Client: The target is a bacterial HTH arsR-type domain-containing protein, with the sequence MSARGMDERIFQMHAEICKSLSSPVRLKILNSLREGEKSVEEMARRLDLPKANLSQHLAVLRQRKIVMTRRAGLNIYYKIANPKMIKACDILREVLFEQLKDGEKLVRSITKIK

The starting minibinder is SYEGYSDAELLEMYEDGAEELDEMLEEYETEGLLDDPEDRADYEQYRAFRDEGRAAIRALRRRLAA

Predicted structure:
């Protein structure tokens, strides 16, 4: 595999991780797991999502190794696989808030024009 | 139906999940991943989730078309 071929494959893999995070539902799931593991039933209740829809999105996150499962008897719990994923989401959220703050500042300046 | 979400919102949420599941299932089918028993168990579970989601999508589309 050439250096260019390896570079392209890394970008493709990176894009798949980003694609996994490009869903409001999946971002809400990750946020709900920030403080610890949860069962599907608990997440469905807290996020007000149909269990079937939640299970679809959890499957995506699990297959991409963003979340992982732990079995305790008959119960299955989901948790963040790597805490760095939460850190990455927090950085992106900071960027969003900086953009919103800049937009708010612009609006405030415009509305002061009299 | 769930509080706080319209049928159109739920449809979008199911379609989002279904798109990703379809891609994942295709990867399993084309990459030779089904030889490992654990991967095959995951595949079967993901297929079940995909099928359930598709049923929900069909039902929501019918309600929105009426």
């Amino acid at each position: 595999m050439s250096a260019r071929g390896m570079d392209e494959r890394i970008f493709q893999m990176h894009a798949e991780i980003c694609k996994s995070l490009s869903s409001p539902v999946r971002l809400k799931i990750l946020n709900s797991l920030r403080e610890g593991e949860k069962s599907v039933e608990e997440m469905a209740r807290r996020l007000d999502l149909p269990k079937a829809n939640l299970s679809q999105h959890l499957a995506v996150l699990r297959q991409r190794k963003i979340v992982m499962t732990r079995r305790a008897g008959l119960n299955i719990y989901y948790k963040i696989a790597n805490p760095k994923m939460i850190k990455a989401c927090d950085i992106l959220r900071e960027v969003l808030f900086e953009q919103l703050k800049d937009g708010e500042k612009l609006v405030r300046s415009i509305t002061k024009i009299k | 139906s769930y509080e706080g979400y319209s049928d159109a919102e739920l449809l979008e949420m199911y379609e989002d999940g279904a798109e990703e599941l379809d891609e994942m299932l295709e990867e399993y089918e084309t990459e030779g991943l089904l030889d490992d028993p654990e991967d095959r168990a995951d595949y079967e579970q993901y297929r079940a989730f995909r099928d359930e989601g598709r049923a929900a999508i069909r039902a929501l589309r019918r309600r929105l078309a009426a």

Consultant: The structures and binding effects here are all computed, and would need confirming by experiment.

Client: The binder's loop residues Tyr2 and Tyr5 both rest on the target's Leu49, with Tyr2 also touching Pro50 and Tyr5 hydrogen-bonding to Lys28. Does Tyr2→Leu with Tyr5→Ile gain or lose affinity?

Consultant: It is predicted to lose affinity, and no reliable bound structure emerges. Both swaps remove a ring and a hydroxyl, so either could be responsible. The starting design remains the baseline.

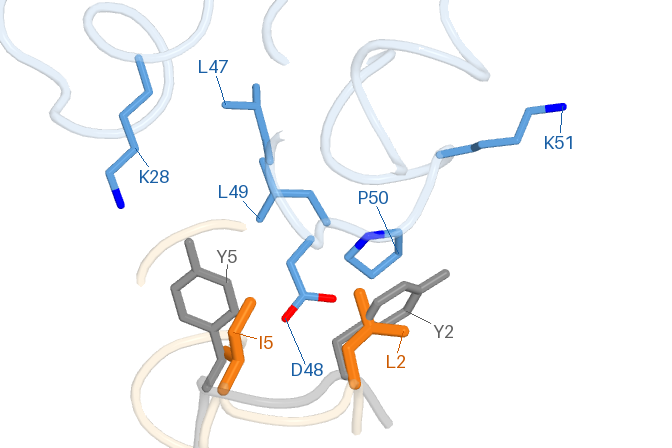
Tyr2→Leu and Tyr5→Ile near the target's Lys28, Leu49 and Pro50, with old side chains gray, new ones orange and target residues blue. These views use one predicted model apiece and draw its polar contacts as dashes; a bond that most other predictions lack is treated as absent in the text.

Client: In the binder's first helix, Tyr14 packs against the target's Pro50, Ala52 and Asn53. In its second, Phe49 meets the target's Ser55 and Ala59. Does Tyr14→Phe with Phe49→Ile qualify as an improvement?

Consultant: It qualifies: predicted binding goes up, making this the baseline. Phe14 keeps the same packing and adds a backbone hydrogen bond to the target's Gln56, while Ile49 lies against Ser55 and Gln56. The tyrosine hydroxyl seems dispensable, though the swaps share the credit.

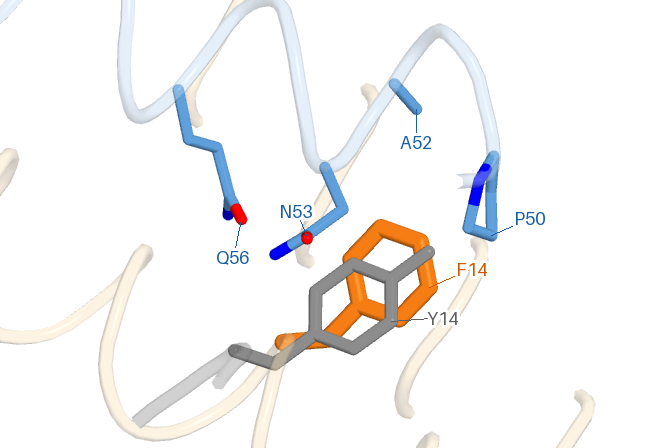
Tyr14→Phe beside the target's Pro50, Ala52, Asn53 and Gln56.

Client: The binder's Ala18 grazes the target's Gln56, and its Tyr46 packs against Ala59 and Gln63 and hydrogen-bonds to Arg62. Will Ala18→Leu with Tyr46→Arg engage the target more strongly?

Consultant: No, far less strongly in the prediction, with no dependable placement. Arg46 may repel the target's Arg62, or Leu18 may crowd the interface.

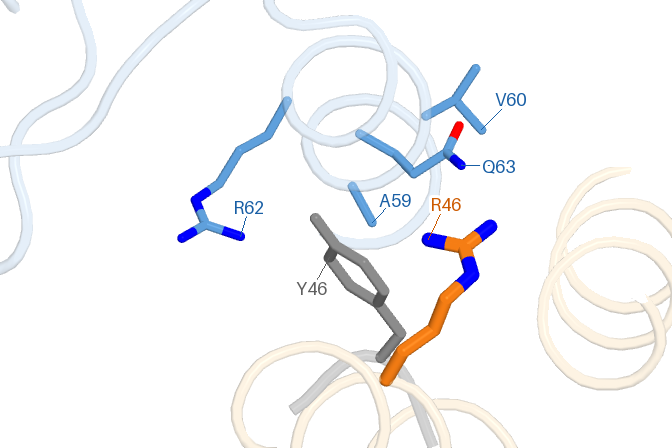
Tyr46→Arg, overlaid on the earlier pose, near the target's Ala59, Arg62 and Gln63.

Client: Met13, in the binder's first helix, packs against the target's Asn53. Does Met13→Gln outperform the baseline?

Consultant: No, it is predicted to underperform. Gln13 only brushes the target's Leu49, Asn53 and Gln56. Its polar amide probably packs less well here than methionine's greasy tip.

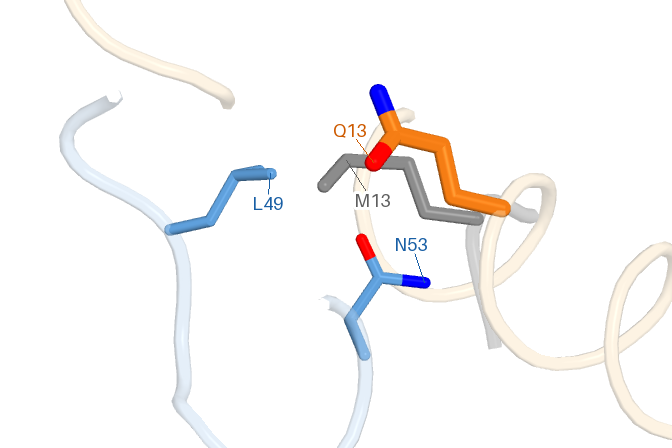
Met13→Gln near the target's Leu49 and Asn53.

Client: On the binder's second helix, Asp42 forms a salt bridge with the target's Arg62, and Glu52 leans on the target's Ala52. How would you characterise Asp42→Asn with Glu52→Lys?

Consultant: Predicted binding is badly impaired, and the pose becomes uncertain. One swap neutralises Arg62's partner and the other reverses a charge. Both plausibly hurt against a surface rich in lysine and arginine.

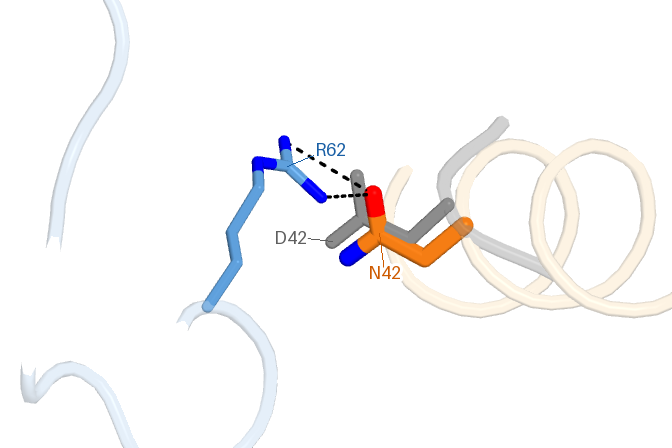
Asp42→Asn beside the target's Arg62.

Client: The binder's Ser1 has no lasting contact with the target. Would Ser1→Pro loosen the grip?

Consultant: No, the modelled grip stays about the same. Pro1 is also out of contact, which probably explains the indifference. The baseline keeps serine.

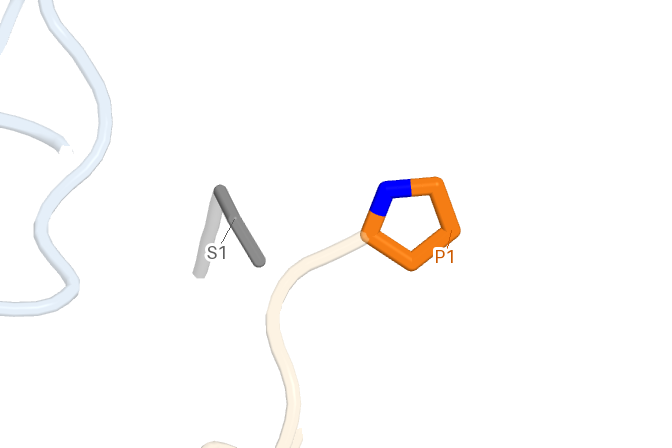
Ser1→Pro, with the old binder overlaid on the new pose and no target residue close enough to draw.

Client: Back to the binder's Glu52, resting on the target's Ala52. Does Glu52→Arg gain or lose affinity?

Consultant: It loses predicted affinity. Arg52 finds no stable partner, and the binder's Met13 stops packing against Asn53. Glutamate's reach and negative charge may both suit this edge.

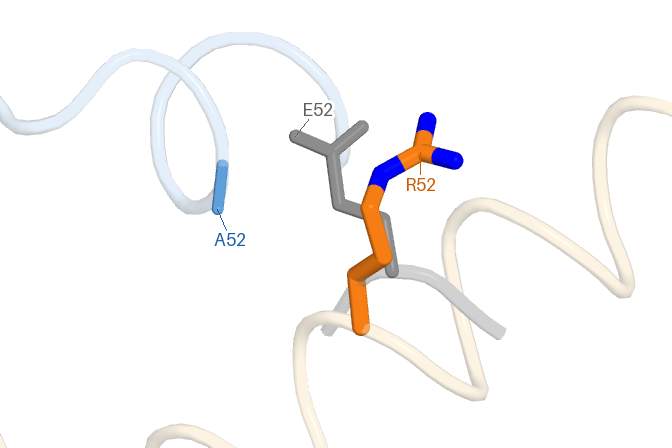
Glu52→Arg near the target's Ala52.

Client: The binder's Phe14 covers the target's Pro50, Ala52 and Asn53, and its backbone bonds to Gln56. Does Phe14→Asp count as an improvement?

Consultant: It doesn't; predicted binding falls sharply, leaving no trustworthy complex. A short, charged group is probably a poor substitute for a ring lying against proline and alanine.

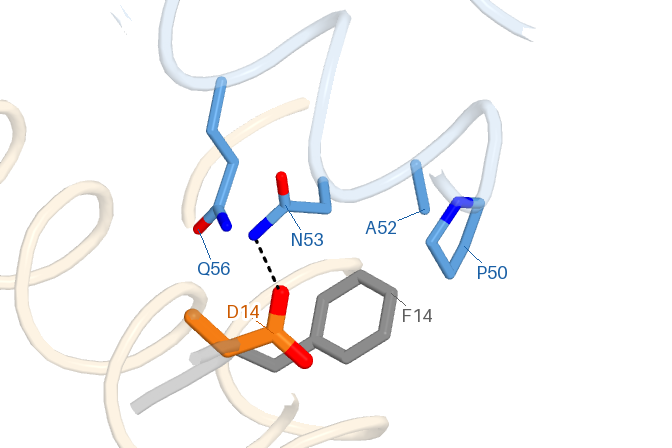
Phe14→Asp beside the target's Pro50, Ala52, Asn53 and Gln56.

Client: The binder's Glu20 pairs with the target's Arg26 and touches Val60, Glu23 skims Lys19, and Asp42 pairs with Arg62. Will Glu20→Phe, Glu23→Gly and Asp42→Ser together bind more strongly?

Consultant: No, much less strongly by the prediction, and without a settled pose. The swaps strip acids from beside basic target residues, and glycine may also weaken the helix. Their shares can't be separated.

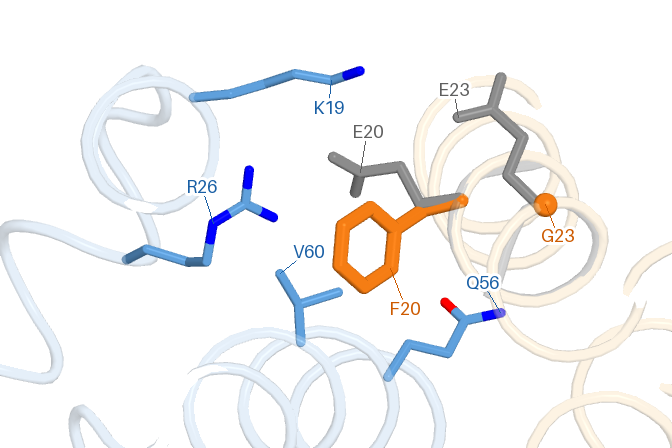
Glu20→Phe and Glu23→Gly, overlaid on the earlier pose, near the target's Lys19, Arg26 and Val60.

Client: The binder's Phe14 sits on the target's Pro50 patch, and Met24, further along that helix, meets Val60 and Gln63. Does Phe14→Thr with Met24→Asn beat the baseline?

Consultant: No, it is predicted to fall far short, with no convincing bound arrangement. Both swaps put smaller polar groups in place of hydrophobic ones, probably sacrificing packing.

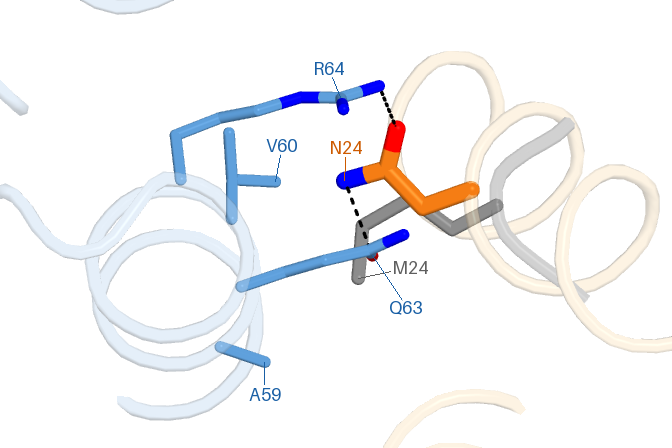
Met24→Asn near the target's Ala59, Val60, Gln63 and Arg64.

Client: The binder's Ala18, in the first helix, only just reaches the target's Gln56. What is the outcome of Ala18→Asp?

Consultant: Predicted binding is greatly improved, and this becomes the baseline. The contacts don't explain it: Asp18 also hardly touches Gln56, while the binder's Leu10 and Met24 lose packing on Pro50 and Val60 respectively. Longer-range attraction to the basic target is one possibility.

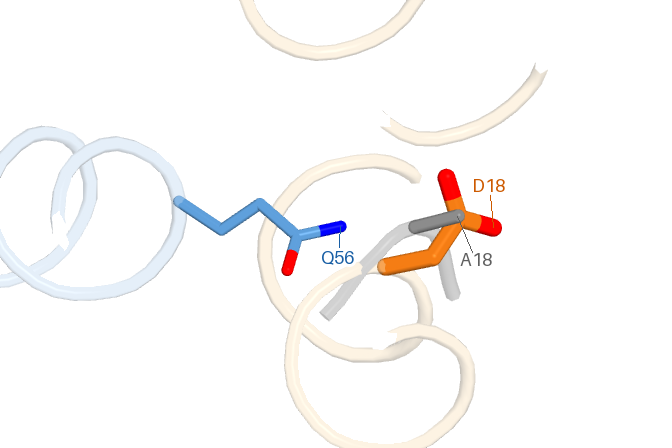
Ala18→Asp near the target's Gln56.

Client: The binder's Glu20 now forms salt bridges with the target's Arg26 and Arg64 and touches Lys19 and Val60. Ile49 meets the target's Ser55 and Gln56, and Glu52 its Ala52. Would Glu20→Ile, Ile49→Val and Glu52→Asp loosen the grip?

Consultant: Yes, the modelled grip loosens. Ile20 packs against Lys19, Arg26 and Val60 but cannot form salt bridges. Val49 keeps the same partners, while the shorter Asp52 loses Ala52. The changes at 20 and 52 look the likelier causes.

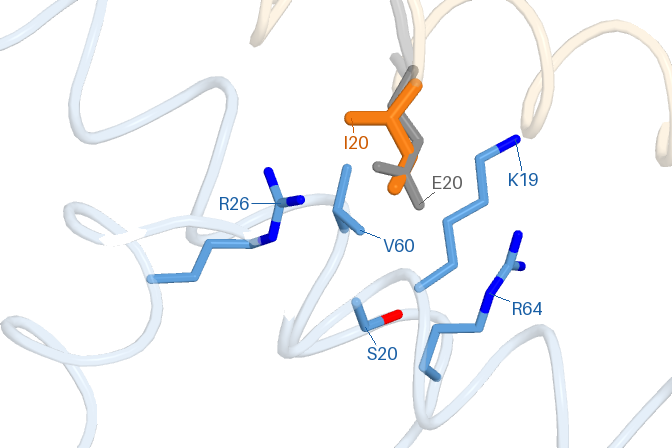
Glu20→Ile among the target's Lys19, Arg26, Val60 and Arg64.

Client: The binder's Tyr2 packs against the target's Leu49 and Pro50, Asp16 grazes His57, and Glu20 bridges Arg26 and Arg64. Does combining Tyr2→Met, Asp16→Glu and Glu20→Arg raise or lower affinity?

Consultant: It lowers predicted affinity. The new Glu16 picks up a salt bridge to the target's Arg26, but Met2 loses contact and Arg20 keeps only the packing on Lys19 and Val60. A positive charge among those basic residues may add to the cost.

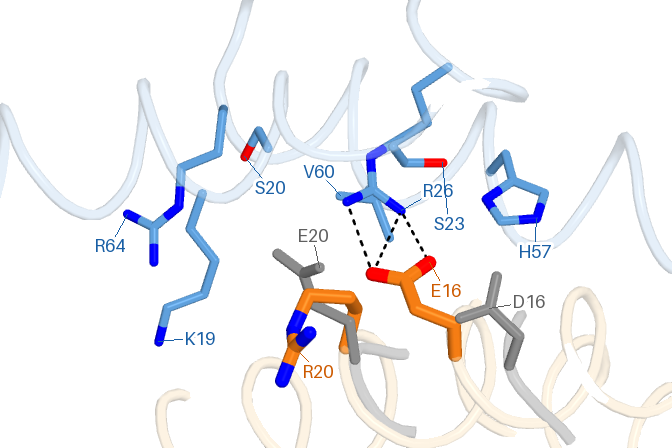
Asp16→Glu and Glu20→Arg near the target's Lys19, Arg26, His57 and Arg64.

Client: The binder's Phe14 still lies across the target's Pro50, Ala52 and Asn53. Does Phe14→Ser qualify as a gain?

Consultant: It doesn't; predicted binding drops steeply. Ser14 hydrogen-bonds to Asn53 and keeps the backbone bond to Gln56, but the ring's packing is gone. As with aspartate and threonine, a small polar group seems unable to replace that broad contact.

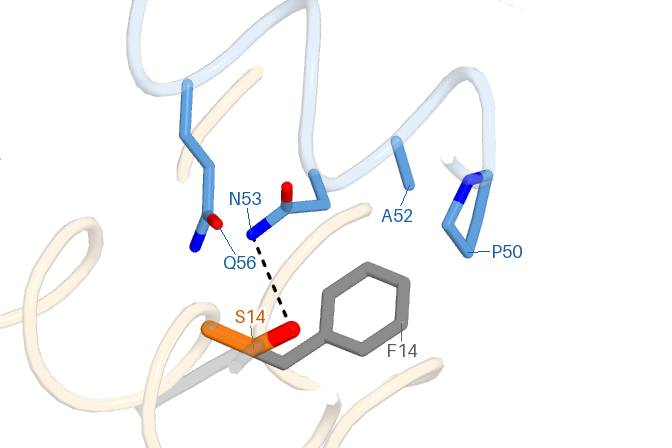
Phe14→Ser beside the target's Pro50, Ala52, Asn53 and Gln56.

Client: With the binder's Phe14 on that patch and Ile49 against the target's Ser55 and Gln56, will Phe14→Tyr with Ile49→Phe engage more strongly?

Consultant: No, the prediction is weaker. Tyr14 makes the same contacts, Phe49 trades Gln56 for Ala59, and the binder's Glu20 loses its bridge to Arg26. This reverses the earlier double swap, so the Phe14 and Ile49 pair is favored with either Ala18 or Asp18.

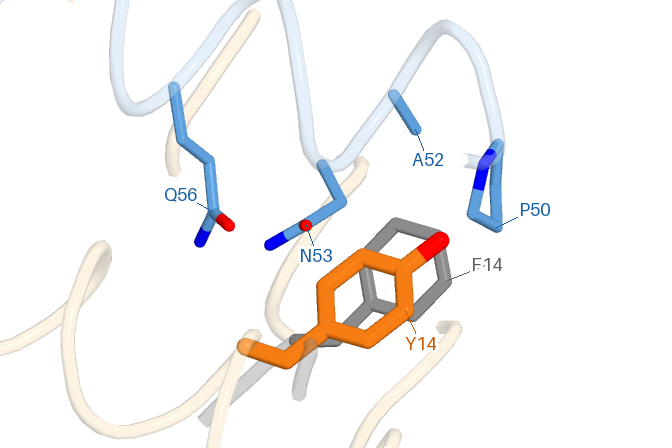
Phe14→Tyr beside the target's Pro50, Ala52, Asn53 and Gln56.

Client: Gly17, in the binder's first helix, lightly touches the target's Gln56 and His57. Does Gly17→Ser outperform the baseline?

Consultant: No, it underperforms in the prediction. Ser17 hydrogen-bonds to Asn53 and His57 and packs against Gln56, yet the backbone bonds from the binder's Met13 to Asn53 and Phe14 to Gln56 disappear. Even a small side chain may stop the helix from seating closely.

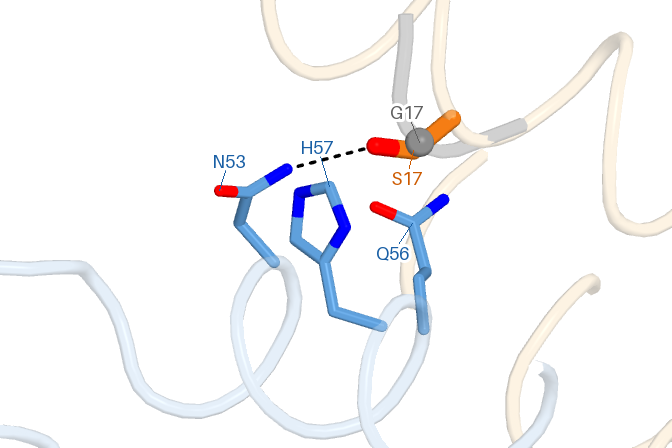
Gly17→Ser near the target's Asn53, Gln56 and His57.

Client: The binder's loop residue Gly4 has no stable contact, Glu20 bridges the target's Arg26 and Arg64, and Tyr28 rests on Gln63. How do Gly4→Arg, Glu20→Ser and Tyr28→Met fare together?

Consultant: Predicted binding improves, giving a new baseline. Arg4 packs against the target's Asp48 and forms a salt bridge with it, Ser20 hydrogen-bonds to Arg26, and Met28 keeps the Gln63 contact. Elsewhere, the binder's Met24 regains Val60, Glu27 pairs with Lys19, and Tyr46 hydrogen-bonds to Gln63. The Asp48 bridge may contribute, but no swap is isolated. Position 20 evidently need not be acidic in this combination.

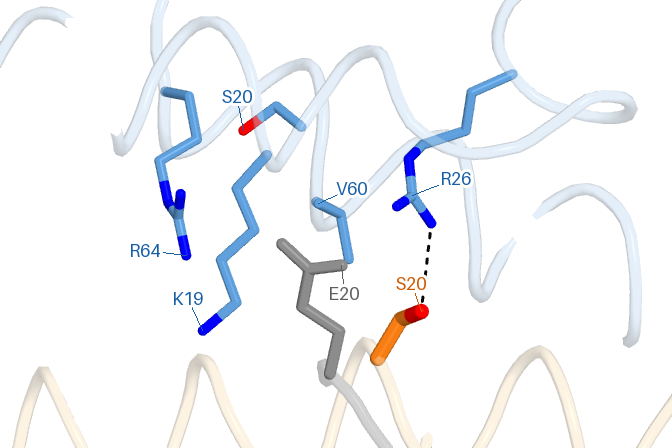
Glu20→Ser among the target's Lys19, Arg26, Val60 and Arg64.

Client: Which design is best overall?

Consultant: That mutant, which is predicted to bind far better than the start. It carries Gly4→Arg, Tyr14→Phe, Ala18→Asp, Glu20→Ser, Tyr28→Met and Phe49→Ile, and its sequence is SYERYSDAELLEMFEDGDESLDEMLEEMETEGLLDDPEDRADYEQYRAIRDEGRAAIRALRRRLAA

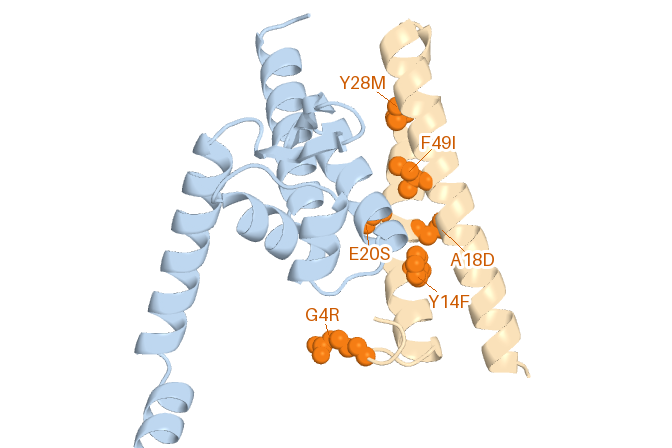
The final complex, with the target pale blue, the binder pale orange and side chains that differ from the start as orange spheres.

Client: What does this target want from a binder?

Consultant: The predictions favor a first helix seated closely against the target, with Phe14 covering Pro50, Ala52 and Asn53, methionine at 13 and glycine at 17. Aspartate at 18 brings a large predicted gain that its contacts leave unexplained. The binder's Leu21, Met24, Met28, Tyr46 and Ile49 supply packing along the target's helix from Ser55 to Gln63.

Around that core, the favored design matches charges: the binder's Asp42 with Arg62, Glu23 and Glu27 with Lys19, and Arg4 with Asp48, while Ser20 offers Arg26 a hydrogen bond. It also keeps Glu52 against the target's Ala52, and both loop tyrosines. Much of this evidence comes from combined swaps, and the binder's Glu27 and Glu31 sit near the target's like-charged Glu16, so more acid may not always help.

The predictions argue against small polar residues at binder position 14, glutamine at 13, serine at 17 and a positive charge at 52. Less certainly, they disfavor losing the acid at 42, or placing arginine at 20 or 46, where it faces the target's own arginines.